Target, a HicB-like antitoxin domain-containing protein: MEIVSYPAIFTPKDNEIQVDFPDLPEAFTQGKTMDEAMDFAKLGLAITLNDKLGHFEDAPAVSSLETLKQQHPDQIIKMVTVDLEQY

Starting design, a minibinder of 92 residues: MSEAERAREVLNRQIRMAYKLIVYLAKKAAPDEETRRRFGRVVERGREALGDPRRFASAIRDLMREAEKVDNKDAKTLLAFLDSFETHLENN

The two are predicted to dock like this:
């Protein structure tokens, strides 16, 4: 079990919900519903971190959820949590 | 670095990560060796297209056509991701 958690910003756009990780900008995903967007966000987070660890890179620092909400008061920001061993 | 160059670099990084997600999903979706080989050939074209968003989008469309032939939950998940990312490429 290797649990990691990073905040993500969920932005409705057109008929999709875009998911951006401020600490992992390459982990961009999107889905047509909130549930799908969360599922792909978990996959994007896990694949990105497993790739970094496989290349001997450190996981980036985790931004504060509270600070991000202050910076983006009108956006949906949620913690995304995955077990890296499931991917 | 210009704003356009930064946006292109971000898109390129997104494509590289999307490729890795697609490889993961395609492996889960393939129910047998024949399908795995068919997916693998298209996925390889995607790898060769990592520097070219239009060629990458073409490979995505090809993989969607192959994945539509597979009737399982993982193939539906793969299709959903491919469709969403292809739309992202068209809008950028």
């Amino acid at each position: 079990m290797e649990i990691v958690s990073y905040p993500a910003i969920f932005t409705p756009k057109d008929n999709e919900i875009q998911v951006d990780f401020p600490d992992l900008p390459e982990a961009f995903t999107q889905g047509k519903t909130m549930d799908e967007a969360m599922d792909f966000a978990k996959l994007g987070l896990a694949i990105t971190l497993n790739d970094k660890l496989g290349h001997f890179e450190d996981a980036p620092a985790v931004s504060s959820l509270e600070t991000l909400k202050q910076q983006h008061p009108d956006q949906i920001i949620k913690m995304v949590t995955v077990d890296l061993e499931q991917y | 670095m210009s704003e356009a160059e930064r946006a292109r670099e971000v898109l390129n990084r997104q494509i590289r990560m999307a490729y890795k997600l697609i490889v993961y999903l395609a492996k889960k979706a393939a129910p047998d060796e024949e399908t795995r080989r068919r997916f693998g050939r298209v996925v390889e074209r995607g790898r060769e297209a990592l520097g070219d968003p239009r060629r990458f989008a073409s490979a995505i469309r090809d993989l969607m056509r192959e994945a539509e032939k597979v009737d399982n939950k993982d193939a539906k998940t793969l299709l959903a991701f491919l469709d969403s990312f292809e739309t992202h490429l068209e809008n950028n």

The site combines a hydrophobic helical surface, formed by target Phe40, Leu43, Gly44 and Ile47, with more polar strands and loops carrying Glu16, Gln30 and Lys32. From helix 1 of the starting binder, Leu21, Tyr24 and Leu25 gather around target Leu43, while binder Lys20 forms a salt bridge with target Asp51. Binder helix 4 covers target Phe40 and reaches the strands.

All structures and binding effects here are computed predictions, and experiments might show something different. Each variant is made from the best design so far, called the reference, and compared with it.

## Variant 1: position 12

Mutating binder asparagine 12 to aspartate gives a predicted gain in binding. This helix 1 position has no stable target contact with either side chain, so the effect is presumably indirect. Binder His88 gains a hydrogen bond to target Glu16 as binder Ser84 loses one, and binder Phe85 settles against target Gln30. This variant becomes the reference.

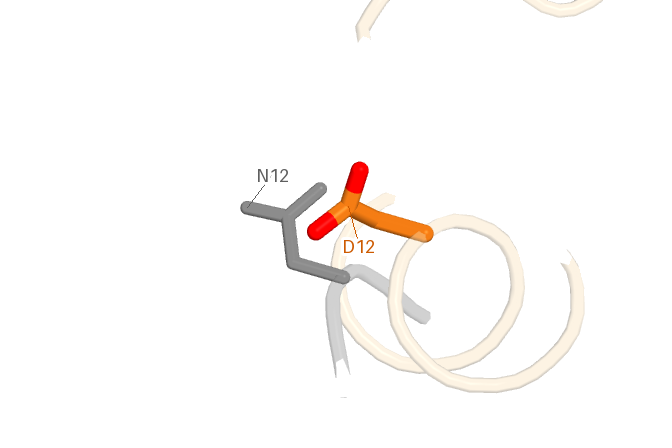
Asparagine 12 to aspartate, with the old side chain gray and the new one orange; target residues, blue in close-ups, are too distant to appear. Each close-up shows one of several predicted models, with close polar atoms joined by dashes; the description keeps to bonds found in a majority of the models.

## Variant 2: positions 25 and 87

Leucine 25 to valine, together with threonine 87 to glutamine, is predicted to diminish binding. The shorter valine hardly reaches target Leu43, against which the leucine rests, and the glutamine lacks threonine's hydrogen bond to target Lys32. Either mutation could be responsible, and neither is kept.

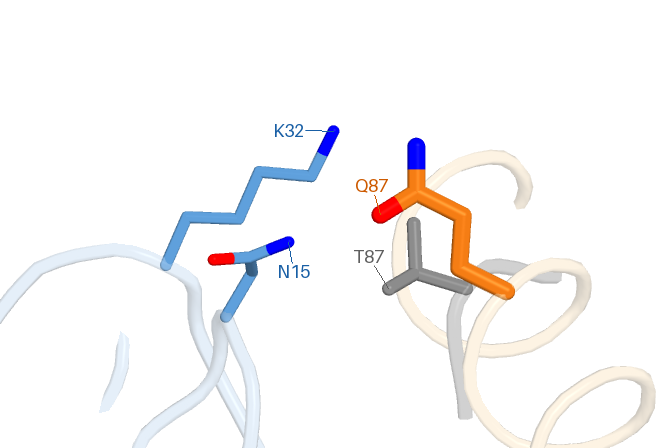
Threonine 87 to glutamine, beside target Asn15 and Lys32.

## Variant 3: positions 24 and 85

Combining tyrosine 24 to arginine with phenylalanine 85 to isoleucine brings a large predicted loss. In the reference, binder Tyr24 lies against target Leu43, Ile47 and Tyr87, and binder Phe85 against target Gln30. A charge probably suits the hydrophobic patch poorly, but the variant cannot be placed reliably on the target, so its contacts are unknown. Both aromatic residues stay.

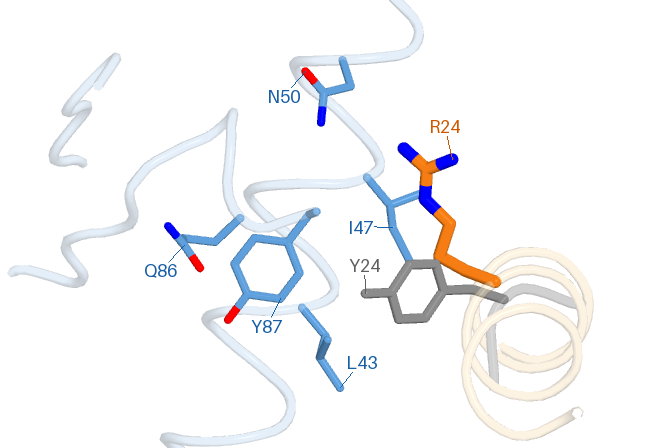
Tyrosine 24 to arginine, with target Leu43, Ile47 and Tyr87.

## Variant 4: positions 81 and 88

Phenylalanine 81 to glutamine and histidine 88 to phenylalanine are together predicted to diminish binding greatly. No trustworthy bound arrangement emerges. The mutations remove both the ring that meets target Phe40 and the ring nitrogens that allow a hydrogen bond to target Glu16, and either could matter. The reference stands.

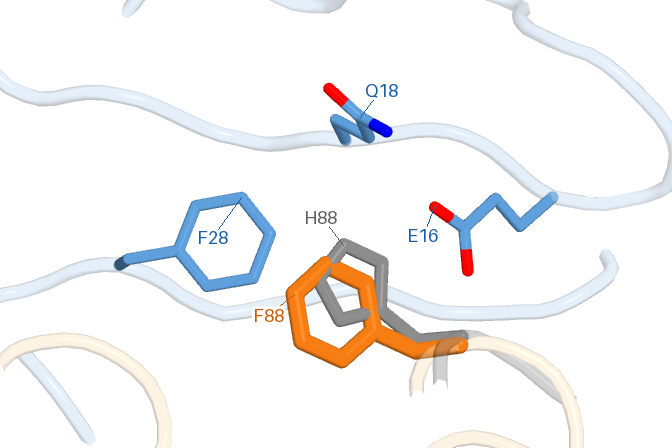
Histidine 88 to phenylalanine, overlaid on the reference pose near target Glu16, Gln18 and Phe28.

## Variant 5: positions 47 and 55

Changing both arginine 47 and arginine 55 to glutamate yields a predicted loss. Neither position, in helices 2 and 3 respectively, holds a target contact before or after. Yet binder Thr87 and His88 lose their hydrogen bonds to target Lys32 and Glu16. The charge reversals may act indirectly, though the contacts do not show how. The arginines are retained.

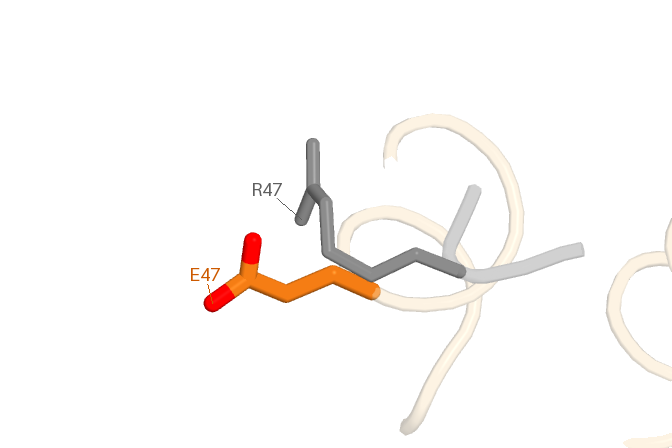
Arginine 47 to glutamate, with no target residue near enough to draw.

## Variant 6: position 84

Serine 84 to histidine produces a large predicted loss. The serine only grazes the target, whereas histidine hydrogen-bonds to target Glu16 and Glu36 and presses against Gln30, Gly31 and Phe40. Meanwhile, binder Asp83 and Thr87 lose their polar links to target Lys32, and binder Phe85 leaves target Gln30. The added bulk seems to disrupt neighbors worth more than the new contacts, so serine stays.

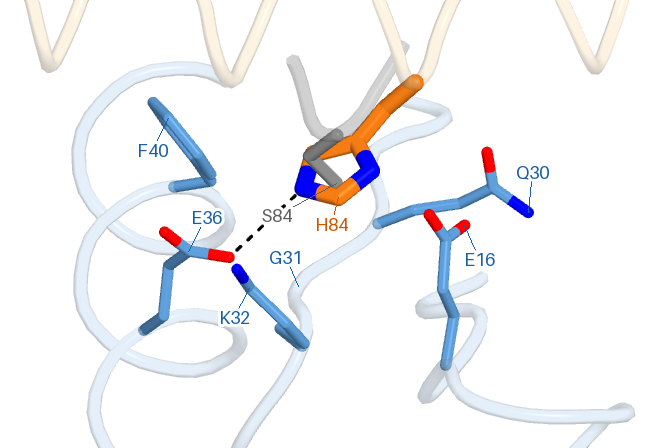
Serine 84 to histidine, among target Glu16, Gln30, Gly31, Lys32, Glu36 and Phe40.

## Variant 7: position 80

Alanine 80 to tyrosine is predicted to diminish binding sharply. Alanine just brushes target Glu36 and Phe40, while tyrosine lies against Phe40 and hydrogen-bonds to the backbone of target Gly31 and Lys32. However, binder Asp83 loses its salt bridge and binder Leu25 comes off target Leu43. The large ring may change how both helices sit, and it is not adopted.

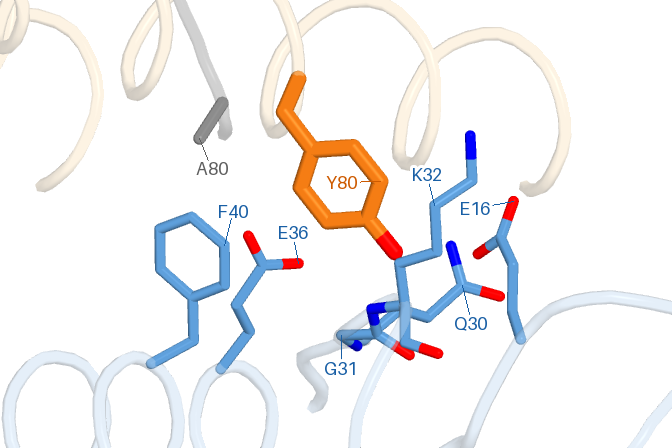
Alanine 80 to tyrosine, near target Gly31, Lys32, Glu36 and Phe40.

## Variant 8: position 84

With serine 84 to lysine, the predicted loss is large. The serine's light contacts give way to a complex too uncertain to interpret. Since histidine and lysine differ chemically but are both much larger than serine, limited room is a plausible shared explanation. The reference is unchanged.

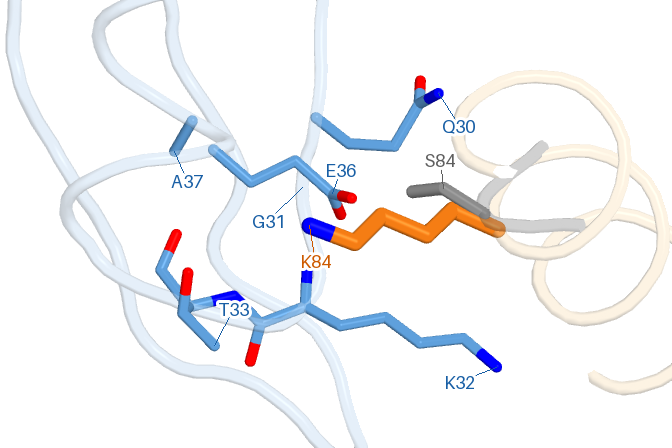
Serine 84 to lysine, overlaid on the reference pose beside target Gln30, Gly31, Lys32 and Glu36.

## Variant 9: positions 25 and 85

Leucine 25 to lysine, paired with phenylalanine 85 to histidine, leads to a large predicted loss. Lysine keeps little of leucine's contact with target Leu43, and histidine replaces packing against target Gln30 with a hydrogen bond. The binder shifts, gaining a salt bridge to target Asp20 but losing those to Asp51 and Lys32. A charge beside the hydrophobic patch could drive this, although the mutations cannot be separated. Both are dropped.

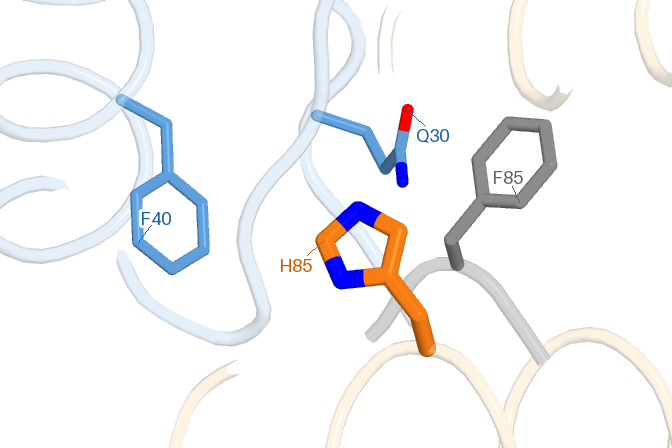
Phenylalanine 85 to histidine, with target Gln30 and Phe40.

## Variant 10: position 81

Phenylalanine 81 to tyrosine is predicted to diminish binding. Both rings meet target Phe40, and some packing appears elsewhere, but binder Phe85 loses target Gln30, and binder Thr87 and His88 lose their hydrogen bonds. Accommodating the extra hydroxyl may disturb this end of helix 4. Phenylalanine remains.

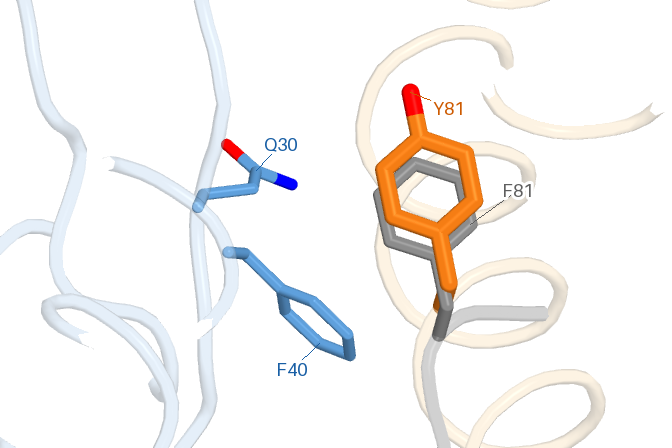
Phenylalanine 81 to tyrosine, next to target Gln30 and Phe40.

## Variant 11: positions 24 and 80

Tyrosine 24 to isoleucine plus alanine 80 to arginine gives a large predicted loss. Isoleucine keeps the contact with target Ile47 but misses Leu43 and Tyr87. Arginine reaches further than alanine, lying along target Lys32 and forming a salt bridge with Glu36. Reduced hydrophobic coverage, crowding at position 80, or both may outweigh that new ion pair. The variant is set aside.

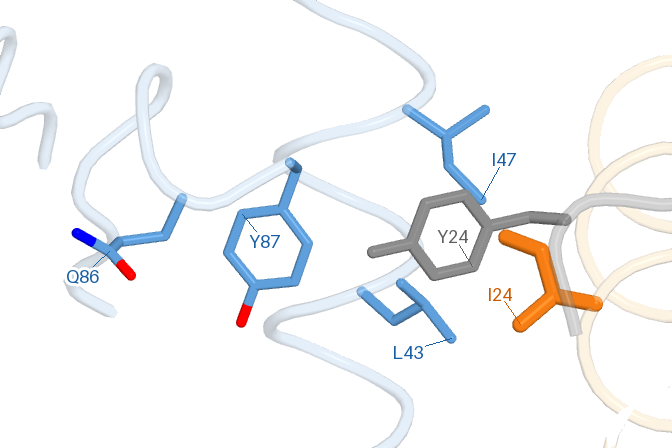
Tyrosine 24 to isoleucine, facing target Leu43, Ile47, Gln86 and Tyr87.

## Variant 12: positions 77 and 83

Mutating threonine 77 to valine and aspartate 83 to tyrosine results in a predicted loss. Valine makes less contact with target Phe40 than threonine does. Tyrosine rests against target Lys32 but cannot replace aspartate's salt bridge, and binder Thr87 also loses its hydrogen bond to that lysine. The share of each mutation is unclear, and neither carries forward.

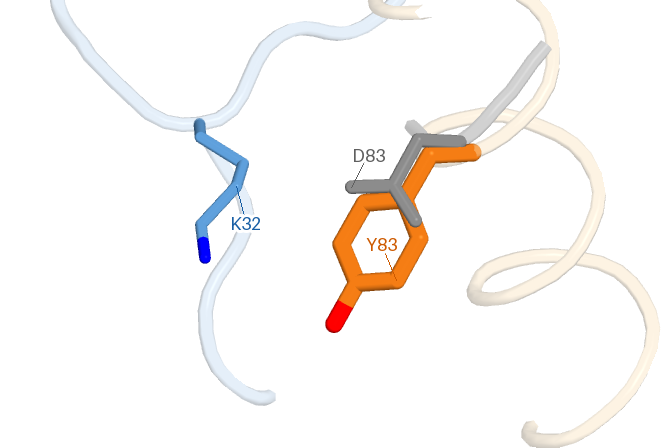
Aspartate 83 to tyrosine, beside target Lys32.

## Variant 13: positions 24 and 87

Together, tyrosine 24 to isoleucine and threonine 87 to arginine are predicted to diminish binding greatly. Tyrosine's broad packing shrinks to a glancing contact with target Ile47, while arginine trades the hydrogen bond to target Lys32 for a salt bridge with Glu16. Every replacement of binder Tyr24 so far accompanies a large predicted loss, suggesting that its ring matters, though none tests it alone. The reference holds.

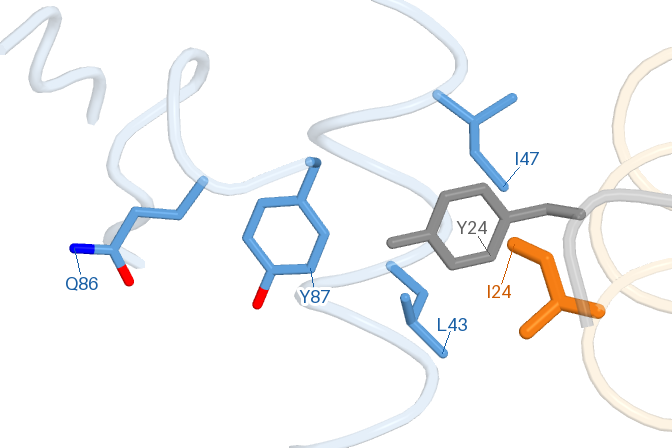
Tyrosine 24 to isoleucine, with target Leu43, Ile47, Gln86 and Tyr87.

## Variant 14: positions 85 and 91

Phenylalanine 85 to aspartate with asparagine 91 to arginine causes a large predicted loss. Aspartate scarcely reaches target Gln30, where the ring lies in the reference. Arginine turns simple contact with target Asp14 into a salt bridge, but also approaches the positive target Lys13. Binder Thr87 and His88 lose their hydrogen bonds too. Lost contacts and repulsion may both contribute, and the pair is discarded.

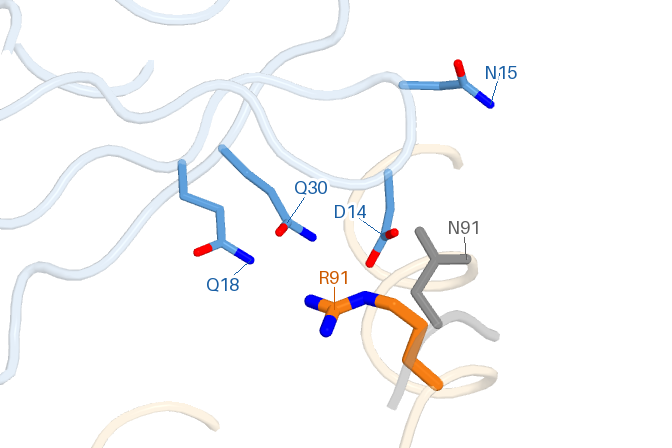
Asparagine 91 to arginine, near target Asp14, Asn15, Gln18 and Gln30.

## Variant 15: positions 57 and 60

Alanine 57 to leucine, together with isoleucine 60 to valine, is predicted to boost binding. Neither helix 3 position has a lasting target contact before or after, but binder Ser84 now hydrogen-bonds to target Gln30 and fits against Gly31. Altered packing within the binder may seat helix 4 better, though neither mutation can be credited alone. Both enter the reference.

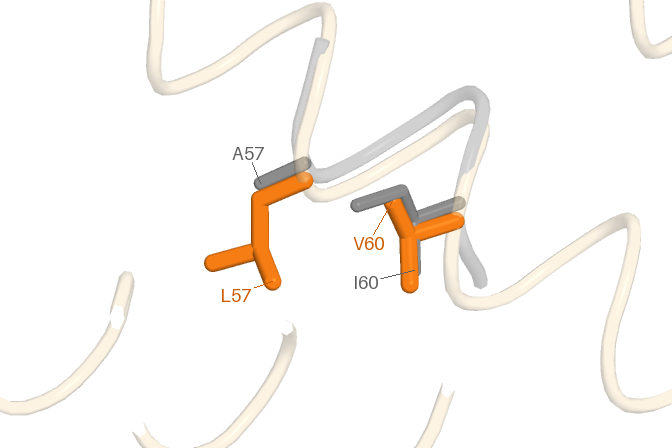
Alanine 57 to leucine and isoleucine 60 to valine, with no target residue near enough to draw.

## Variant 16: position 83

Aspartate 83 to tyrosine, made alone on the new reference, gives a predicted loss. The salt bridge to target Lys32 gives way to a faint contact. With no accompanying mutation, this supports the inference that a negative charge is useful here, and aspartate is kept.

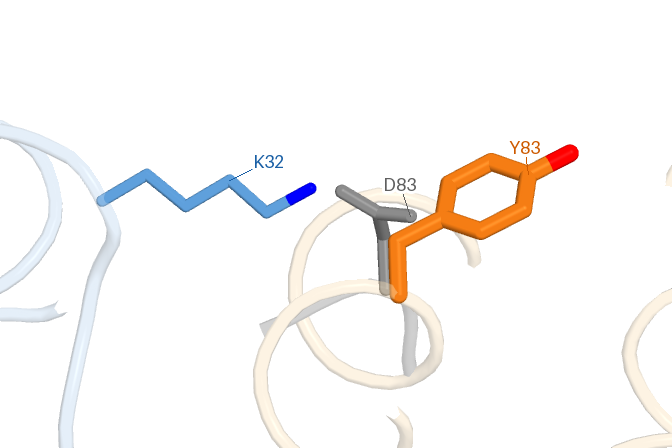
Aspartate 83 to tyrosine, with target Lys32.

## What the predictions favor

The best design carries asparagine 12 to aspartate, alanine 57 to leucine and isoleucine 60 to valine. It shows a large predicted gain over the start and a confidently modelled interface, although none of these residues steadily touches the target.

Final design: MSEAERAREVLDRQIRMAYKLIVYLAKKAAPDEETRRRFGRVVERGREALGDPRRFLSAVRDLMREAEKVDNKDAKTLLAFLDSFETHLENN

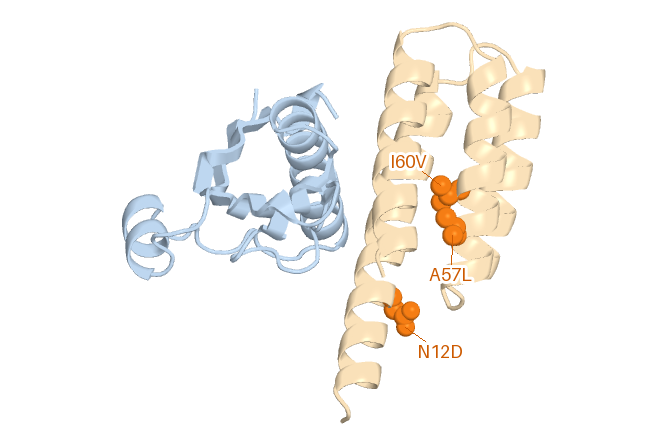
The final complex, with the target pale blue, the binder pale orange and the side chains that differ from the start as orange spheres.

On binder helix 1, the predictions favor broad hydrophobic coverage of target Leu43 and Ile47 by Met17, Leu21, Leu25 and the aromatic Tyr24, which also reaches target Tyr87. Alongside these, binder Lys20 pairs with target Asp51 and binder Gln14 meets target Phe28. Positions 14, 17, 20 and 21 are never varied, so their preferences are untested.

On binder helix 4, they favor phenylalanines at 81 and 85 against target Phe40 and Gln30, an acidic Asp83 and a hydrogen-bonding Thr87 for target Lys32, and His88 for target Glu16. Binder positions 80 and 84 do best with their small alanine and serine. The evidence is clearest at 80, 81, 83 and 84, where mutations are tested singly.

The predictions argue against bulk at binder positions 80 and 84 and, less directly, against shorter or charged side chains facing target Leu43. They favor preserving the contacts around target Gln30 and Lys32 over adding new hydrogen bonds or salt bridges at their expense.